# Binder mutations at the surface of a Cyclobacterium receiver domain

The binder covered a largely nonpolar helical surface, together with neighbouring loops, on a response regulator receiver domain-containing protein from Cyclobacterium.

Target sequence: MEKRIFDLGGKKLLIVDDDPVVRLLLKITLTSWKNTLFEVAADGAAALKRVATTGYDLILMDLQMPVLDGFETARAIRSGQVGISNQNIPIIAISADLSEGAKAKCLHLGIDEFLLKPLDTTTLYGSIQFQLGDRLRPGNLG

Starting sequence of the 76-residue minibinder: SYEAEKERLRKIFRAIMEANPHLTAKEVMAPFRKYVFEELAEMGPAYFGGLSDEEIDRILDELGEEFEAREAAAAQ

Folding the sequences together gives this model.
Amino acid sequence: MEKRIFDLGGKKLLIVDDDPVVRLLLKITLTSWKNTLFEVAADGAAALKRVATTGYDLILMDLQMPVLDGFETARAIRSGQVGISNQNIPIIAISADLSEGAKAKCLHLGIDEFLLKPLDTTTLYGSIQFQLGDRLRPGNLG
Amino acid sequence: SYEAEKERLRKIFRAIMEANPHLTAKEVMAPFRKYVFEELAEMGPAYFGGLSDEEIDRILDELGEEFEAREAAAAQ
């Protein structure tokens, strides 16, 4: 069997989801990819703290979380609350809910992509690659 | 119960396998076991219905054998 190569070229992702099962699935998936760095946060408040101190290339974020939900988290990032250099980090929403209302709200907040649970690695990789485009990250200090 | 938690873990393991068709059950089980004890257990012992670490390990061994056997049969 020829395996597909999943490789993000050293990019660093943040996974934000309060469901430990979803976090586990994503951790296993991303660990299988080459040259792919990631960290996790269990809610939006923890995510904002991490974004304020670490440069991430993309955020995978659940929309429905306790404490600070995904919409509020995206708003905080886009407003510059956690640094102007972080305002434009691509955000992919991962949700069980793809209603037109939720999509419209996410578009307004600059969430450019939605992935429906349950995920598969090919769809996830394609979406991440699309959002990253041909971006090159020169290093963690940038 | 033991059987209820085994079925819960089976569903999770199956979902991860389905999300990662490029990985074998053996390739998934090692990180799955690691994360089960490191991350899911942080939710507290009640998360797995009060099962001991030994019982959870046994469930994971059984699931590994189950999915590896399924792969071997499919390769025929």

The binder's first two helices lay against the target segment from Pro20 to Ser32, and the loop joining them reached target Phe6 and Thr121. All structures were computed, and every statement about binding rests on a predicted score for the interface, not a measurement. Each trial mutated the best binder so far, called the reference.

## Trial 1. Ala15Ile/Ile16Leu/His22Glu

Ala15Ile/Ile16Leu/His22Glu made the design far less likely to bind, by the model. Originally, Ala15 grazed target Leu25, Ile16 lay against target Leu24, Leu25 and Ile28, and the loop residue His22 hydrogen-bonded to target Ser32. The variant could not be placed reliably, leaving no contacts to compare, and the starting design remained the reference.

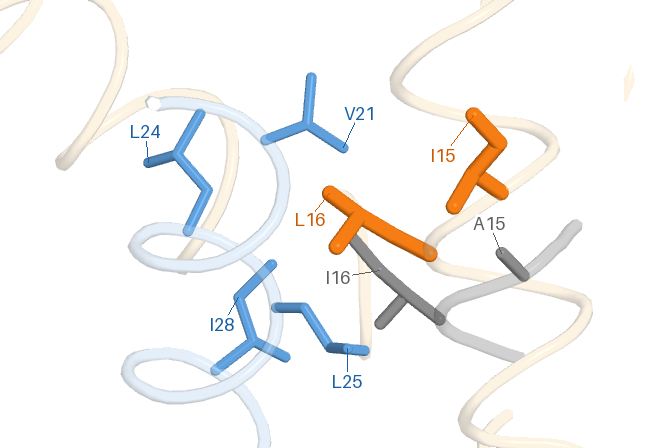
Ile16Leu and Ala15Ile are shown near target Val21, Leu24, Leu25 and Ile28, with old side chains gray, new ones orange and target residues blue. The close-ups each come from a single predicted structure, whose polar contacts are dashed; the discussion ignores those that don't recur across predictions.

## Trial 2. Ala19Met

With Ala19Met, predicted affinity was higher, and the variant became the reference. In the first helix, alanine had touched target Leu25 and formed a backbone hydrogen bond with Thr121. Methionine kept both and reached target Thr29, Leu119 and Asp120, suggesting that its flexible nonpolar chain filled unused space. Elsewhere, binder Glu38 gained a salt bridge to target Lys27.

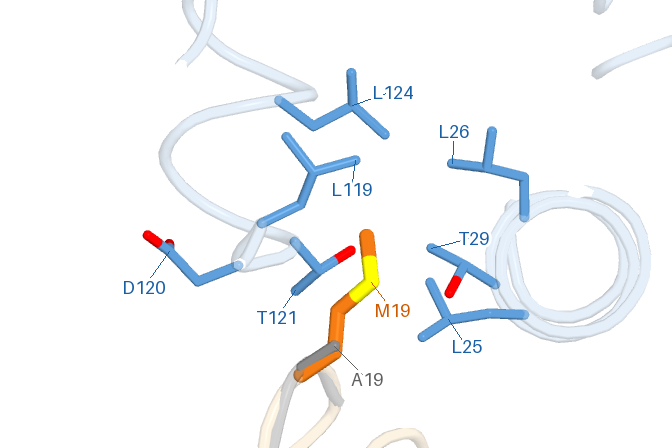
Ala19Met is shown with target Leu25, Thr29, Leu119, Asp120 and Thr121.

## Trial 3. Ile16Ala

Ile16Ala improved the modelled interface and was carried forward. Isoleucine had rested on target Leu25 and Ile28, which alanine scarcely reached. Binder Ala15 and Tyr47 gained contact with target Leu25 and Pro20, respectively, although some second-helix contacts were lost. A smaller side chain may have let the first helix settle more comfortably.

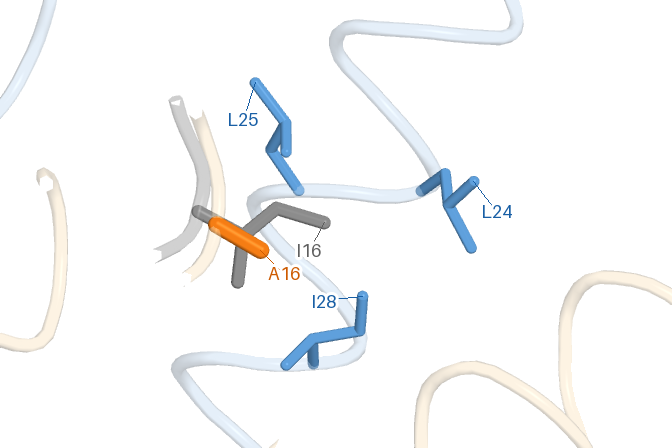
Ile16Ala is shown beside target Leu24, Leu25 and Ile28.

## Trial 4. Ala15Lys/Met19Thr/Phe32Met

Ala15Lys/Met19Thr/Phe32Met was predicted to be damaging and was not kept. Binder positions 15 and 32 retained their partners, target Leu25 and Ile28. Thr19 hydrogen-bonded to the backbone of target Leu119 but lost methionine's packing against Leu25 and Thr29. That loss is a plausible cause, though no mutation was isolated.

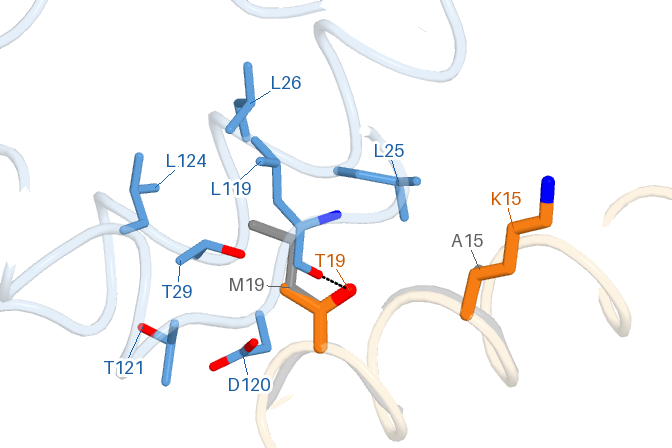
Met19Thr and Ala15Lys are shown with target Leu25, Thr29, Leu119 and Thr121.

## Trial 5. Ala15Leu

Ala15Leu left predicted affinity about the same, so the reference stood. Both side chains touched only target Leu25, and the extra nonpolar bulk apparently added little.

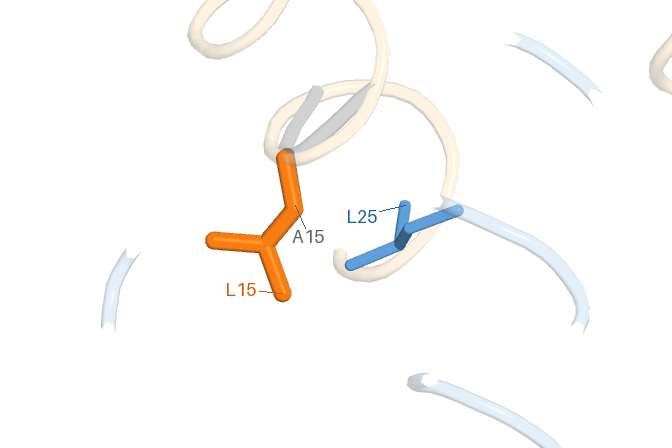
Ala15Leu is shown beside target Leu25.

## Trial 6. Tyr35Trp

Tyr35Trp was inferior by the score and was set aside. On the second helix, tyrosine lay across target Leu24, Lys27 and Ile28 and hydrogen-bonded to Thr31. Tryptophan preserved these interactions and added target Phe38, but binder Leu23 lost target Ser32. Despite further new contacts elsewhere, the larger ring may have disturbed the fit.

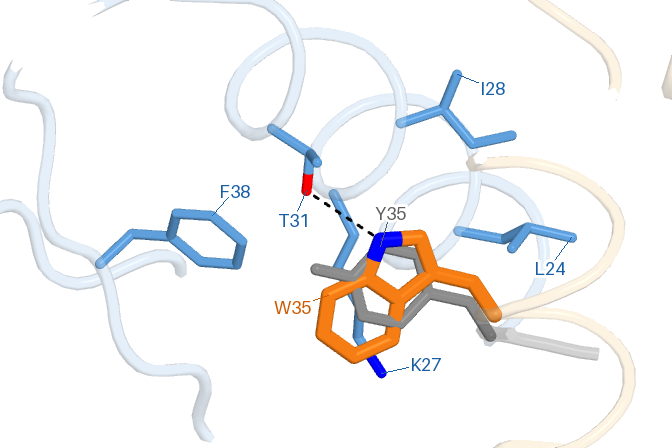
Tyr35Trp is shown with target Leu24, Lys27, Ile28, Thr31 and Phe38.

## Trial 7. Asn20Asp/His22Arg/Tyr35Leu

With Asn20Asp/His22Arg/Tyr35Leu, the modelled interface deteriorated sharply, and the reference was retained. In the binder loop, Asp20 lacked asparagine's hydrogen bonds to target Thr29 and Thr121, while Arg22 exchanged contact with target Thr121 for a bond to the backbone of target Arg4. Leu35 kept the packing but had no hydroxyl to offer target Thr31. The lost hydrogen bonds may together explain the decline.

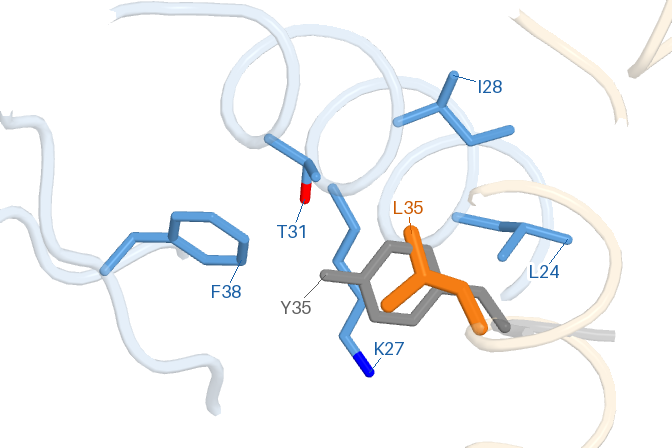
Tyr35Leu is shown with target Leu24, Lys27, Ile28 and Thr31.

## Trial 8. Ala15Arg/Val28Ala/Glu42Val

Ala15Arg/Val28Ala/Glu42Val was predicted to be advantageous, and all three mutations entered the reference. Arg15 still met target Leu25. On the second helix, Ala28 gave up a marginal contact with target Ile28, and Val42 brushed target Arg23. The benefit may have been indirect, since binder His22 regained its hydrogen bond to target Ser32, and binder Phe32 and Tyr35 gained packing against target Leu24 and Thr31, respectively. No single mutation could be credited.

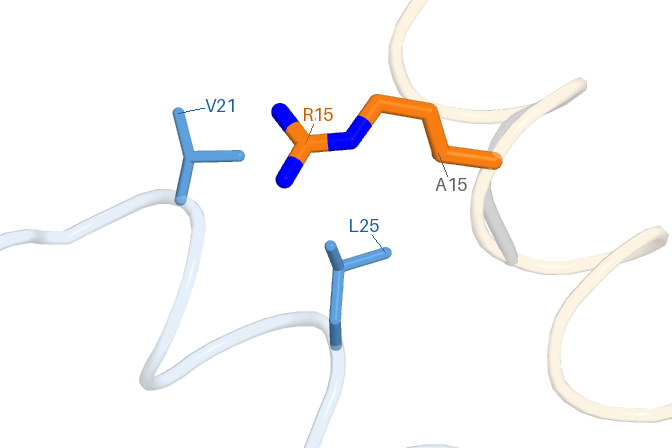
Ala15Arg is shown near target Val21 and Leu25.

## Trial 9. Ala16Leu

Ala16Leu lowered predicted affinity, so alanine stayed. Leucine made fuller contact with target Leu25 and Ile28, and nearby binder residues gained hydrogen bonds to target Thr121. However, binder His22 lost its bond to target Ser32, and binder Glu39 its packing against target Arg23. As with isoleucine, bulk here seemed to compromise the fit elsewhere.

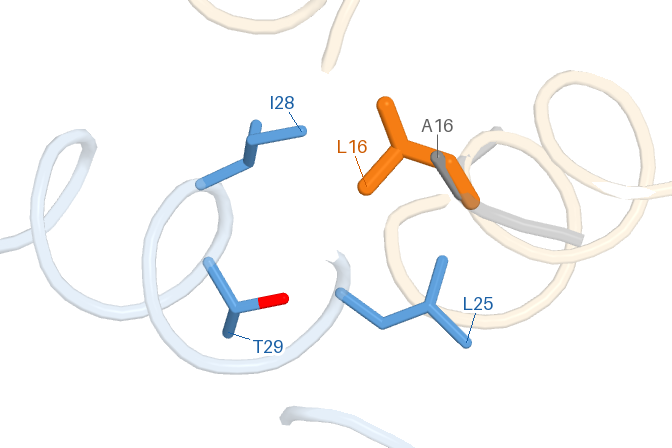
Ala16Leu is shown with target Leu25, Ile28 and Thr29.

## Trial 10. Arg15Glu

Arg15Glu was predicted to be tolerated, with no clear change, and the reference kept arginine. Either side chain rested against target Leu25. Since reversing the charge mattered little, arginine's positive charge probably did not explain the gain in trial 8.

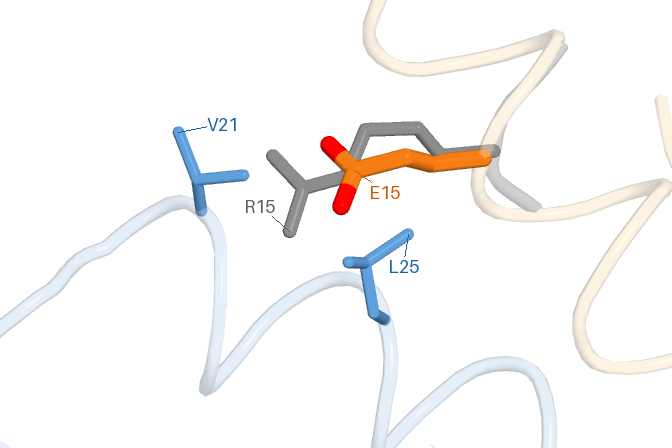
Arg15Glu is shown near target Val21 and Leu25.

## Trial 11. Arg15Val/Met19Lys/Met43Tyr

Arg15Val/Met19Lys/Met43Tyr was far inferior by the score and was dropped. Val15 still touched target Leu25. Lys19 hydrogen-bonded to the backbone of target Leu119 but lost methionine's packing, while binder position 43 shifted from target Pro20 to Arg23. Trading nonpolar contacts for polar ones may have been costly at either site.

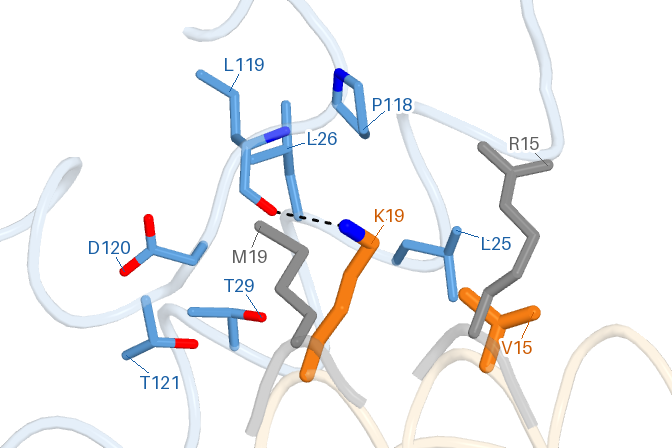
Met19Lys and Arg15Val are shown with target Leu25, Thr29, Leu119 and Thr121.

## Trial 12. Ala16Tyr/Met19Tyr/Pro31Leu

After Ala16Tyr/Met19Tyr/Pro31Leu, binding was much less likely, by the model, and the reference was unchanged. Binder Ala16 and Met19 had faced target Leu25, and binder Pro31 had rested on target Ile28. Three larger side chains may have crowded this surface, but no dependable bound arrangement emerged to test that idea.

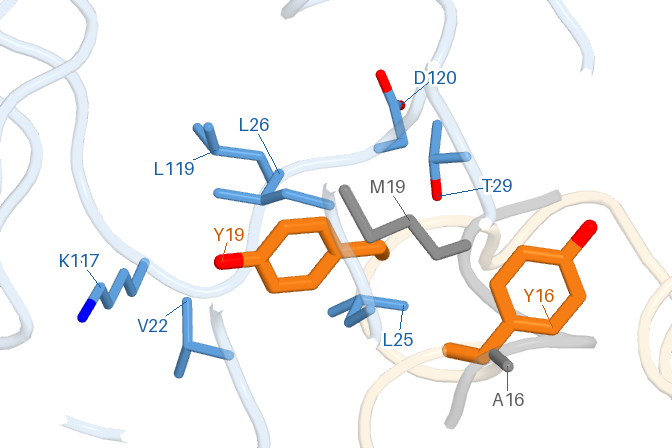
Met19Tyr and Ala16Tyr are shown with target Leu25, Leu26, Thr29 and Leu119.

## Trial 13. Phe32Trp

Predicted affinity was lower with Phe32Trp, which was not adopted. Both rings reached from the second helix to target Leu24 and Ile28, so the contacts did not explain the difference.

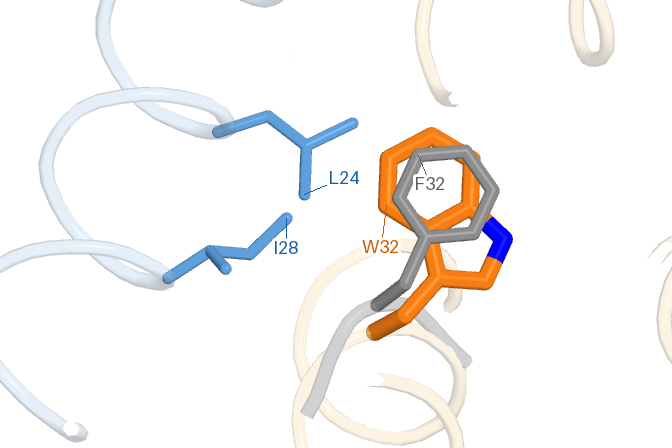
Phe32Trp is shown beside target Leu24 and Ile28.

## Trial 14. Ala16Gln/Tyr35Phe/Glu39Phe

Ala16Gln/Tyr35Phe/Glu39Phe was predicted to be severely damaging and was discarded. Gln16 added bulk against target Leu25 and Ile28. Phe35 lost the hydrogen bond to target Thr31 and packing against Leu24 and Lys27, while uncharged Phe39 could not maintain the salt bridges to target Arg23 and Lys27. The binder loop also lost contact with target Ser32. Any of these changes could have contributed.

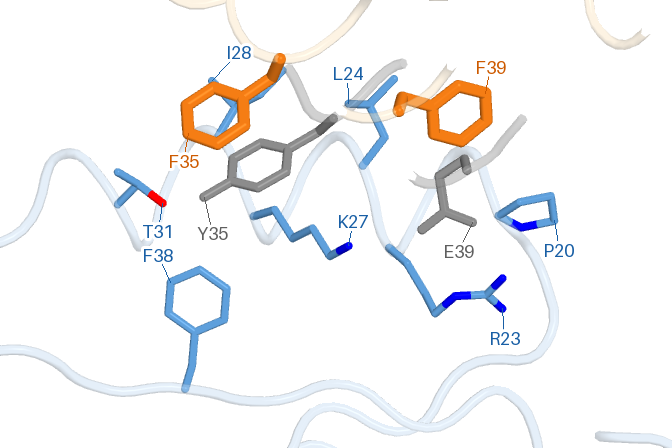
Tyr35Phe and Glu39Phe are shown with target Arg23, Leu24, Lys27 and Thr31.

## Trial 15. Tyr47Phe

The modelled interface deteriorated with Tyr47Phe, and tyrosine was retained. This loop position lay against target Pro20 with either ring, so the contacts gave no reason for the hydroxyl's apparent value.

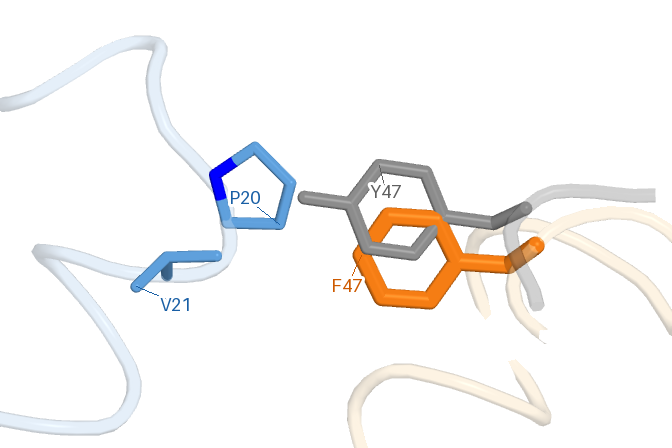
Tyr47Phe is shown near target Pro20 and Val21.

## Trial 16. Arg15Val/His22Glu/Glu39Gln

Arg15Val/His22Glu/Glu39Gln gave much lower predicted affinity and did not replace the reference. Binder Arg15 had touched target Leu25, His22 had engaged target Phe6, Ser32 and Thr121, and Glu39 had paired with target Arg23 and Lys27. Removing the histidine ring and the charge at position 39 may have loosened both ends of the interface, although the variant's placement was too uncertain to tell.

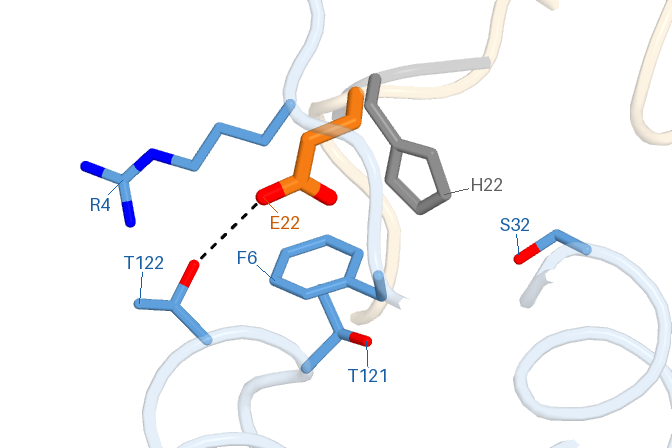
His22Glu is shown with target Arg4, Phe6, Ser32 and Thr121.

## Trial 17. Arg15Met/Tyr35Arg/Glu39Asp

Arg15Met/Tyr35Arg/Glu39Asp was greatly inferior by the score and was not kept. Met15 preserved contact with target Leu25. Arg35 still hydrogen-bonded to target Thr31 but left Leu24, and the shorter Asp39 paired with target Lys27 but no longer Arg23. These losses, with others at target Ser32 and Leu24, probably contributed.

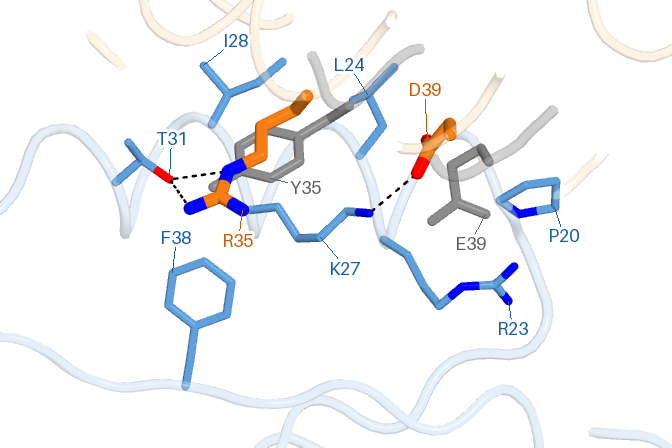
Tyr35Arg and Glu39Asp are shown with target Arg23, Leu24, Lys27 and Thr31.

## The final design and what the target favors

The best design came from trial 8. It carried Ala15Arg/Ile16Ala/Ala19Met/Val28Ala/Glu42Val, and its confidently modelled interface was far superior by the score to that of the start.

Final sequence: SYEAEKERLRKIFRRAMEMNPHLTAKEAMAPFRKYVFEELAVMGPAYFGGLSDEEIDRILDELGEEFEAREAAAAQ

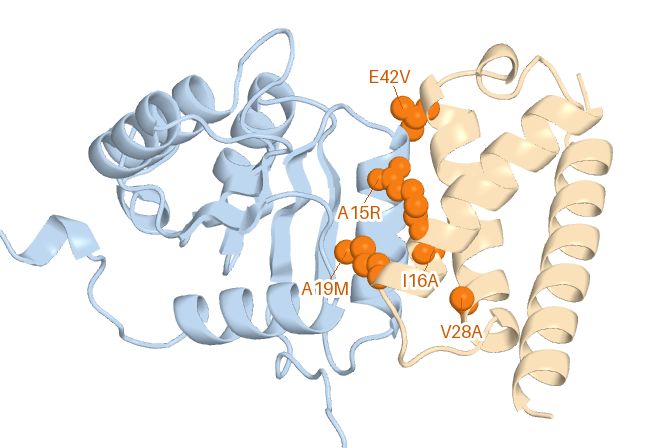
The final complex is shown with the target pale blue, the binder pale orange and side chains that differ from the start as orange spheres.

Among single binder mutations, the predictions favored a long, flexible nonpolar side chain at position 19, reaching target Leu25 and Leu119, and a small one at 16. They preferred Phe32 and Tyr35 to tryptophan over target Leu24 and Ile28, and Tyr47 to phenylalanine beside target Pro20. Position 15 accepted varied size and charge.

Less directly, the combined mutations suggested keeping the binder's polar partners: Asn20 for target Thr29, His22 for target Ser32, the Tyr35 hydroxyl for target Thr31, and Glu39 for target Arg23 and Lys27. Overall, the predictions favored preserving these interactions while avoiding extra bulk at positions 16, 32 and 35, even where it added contacts.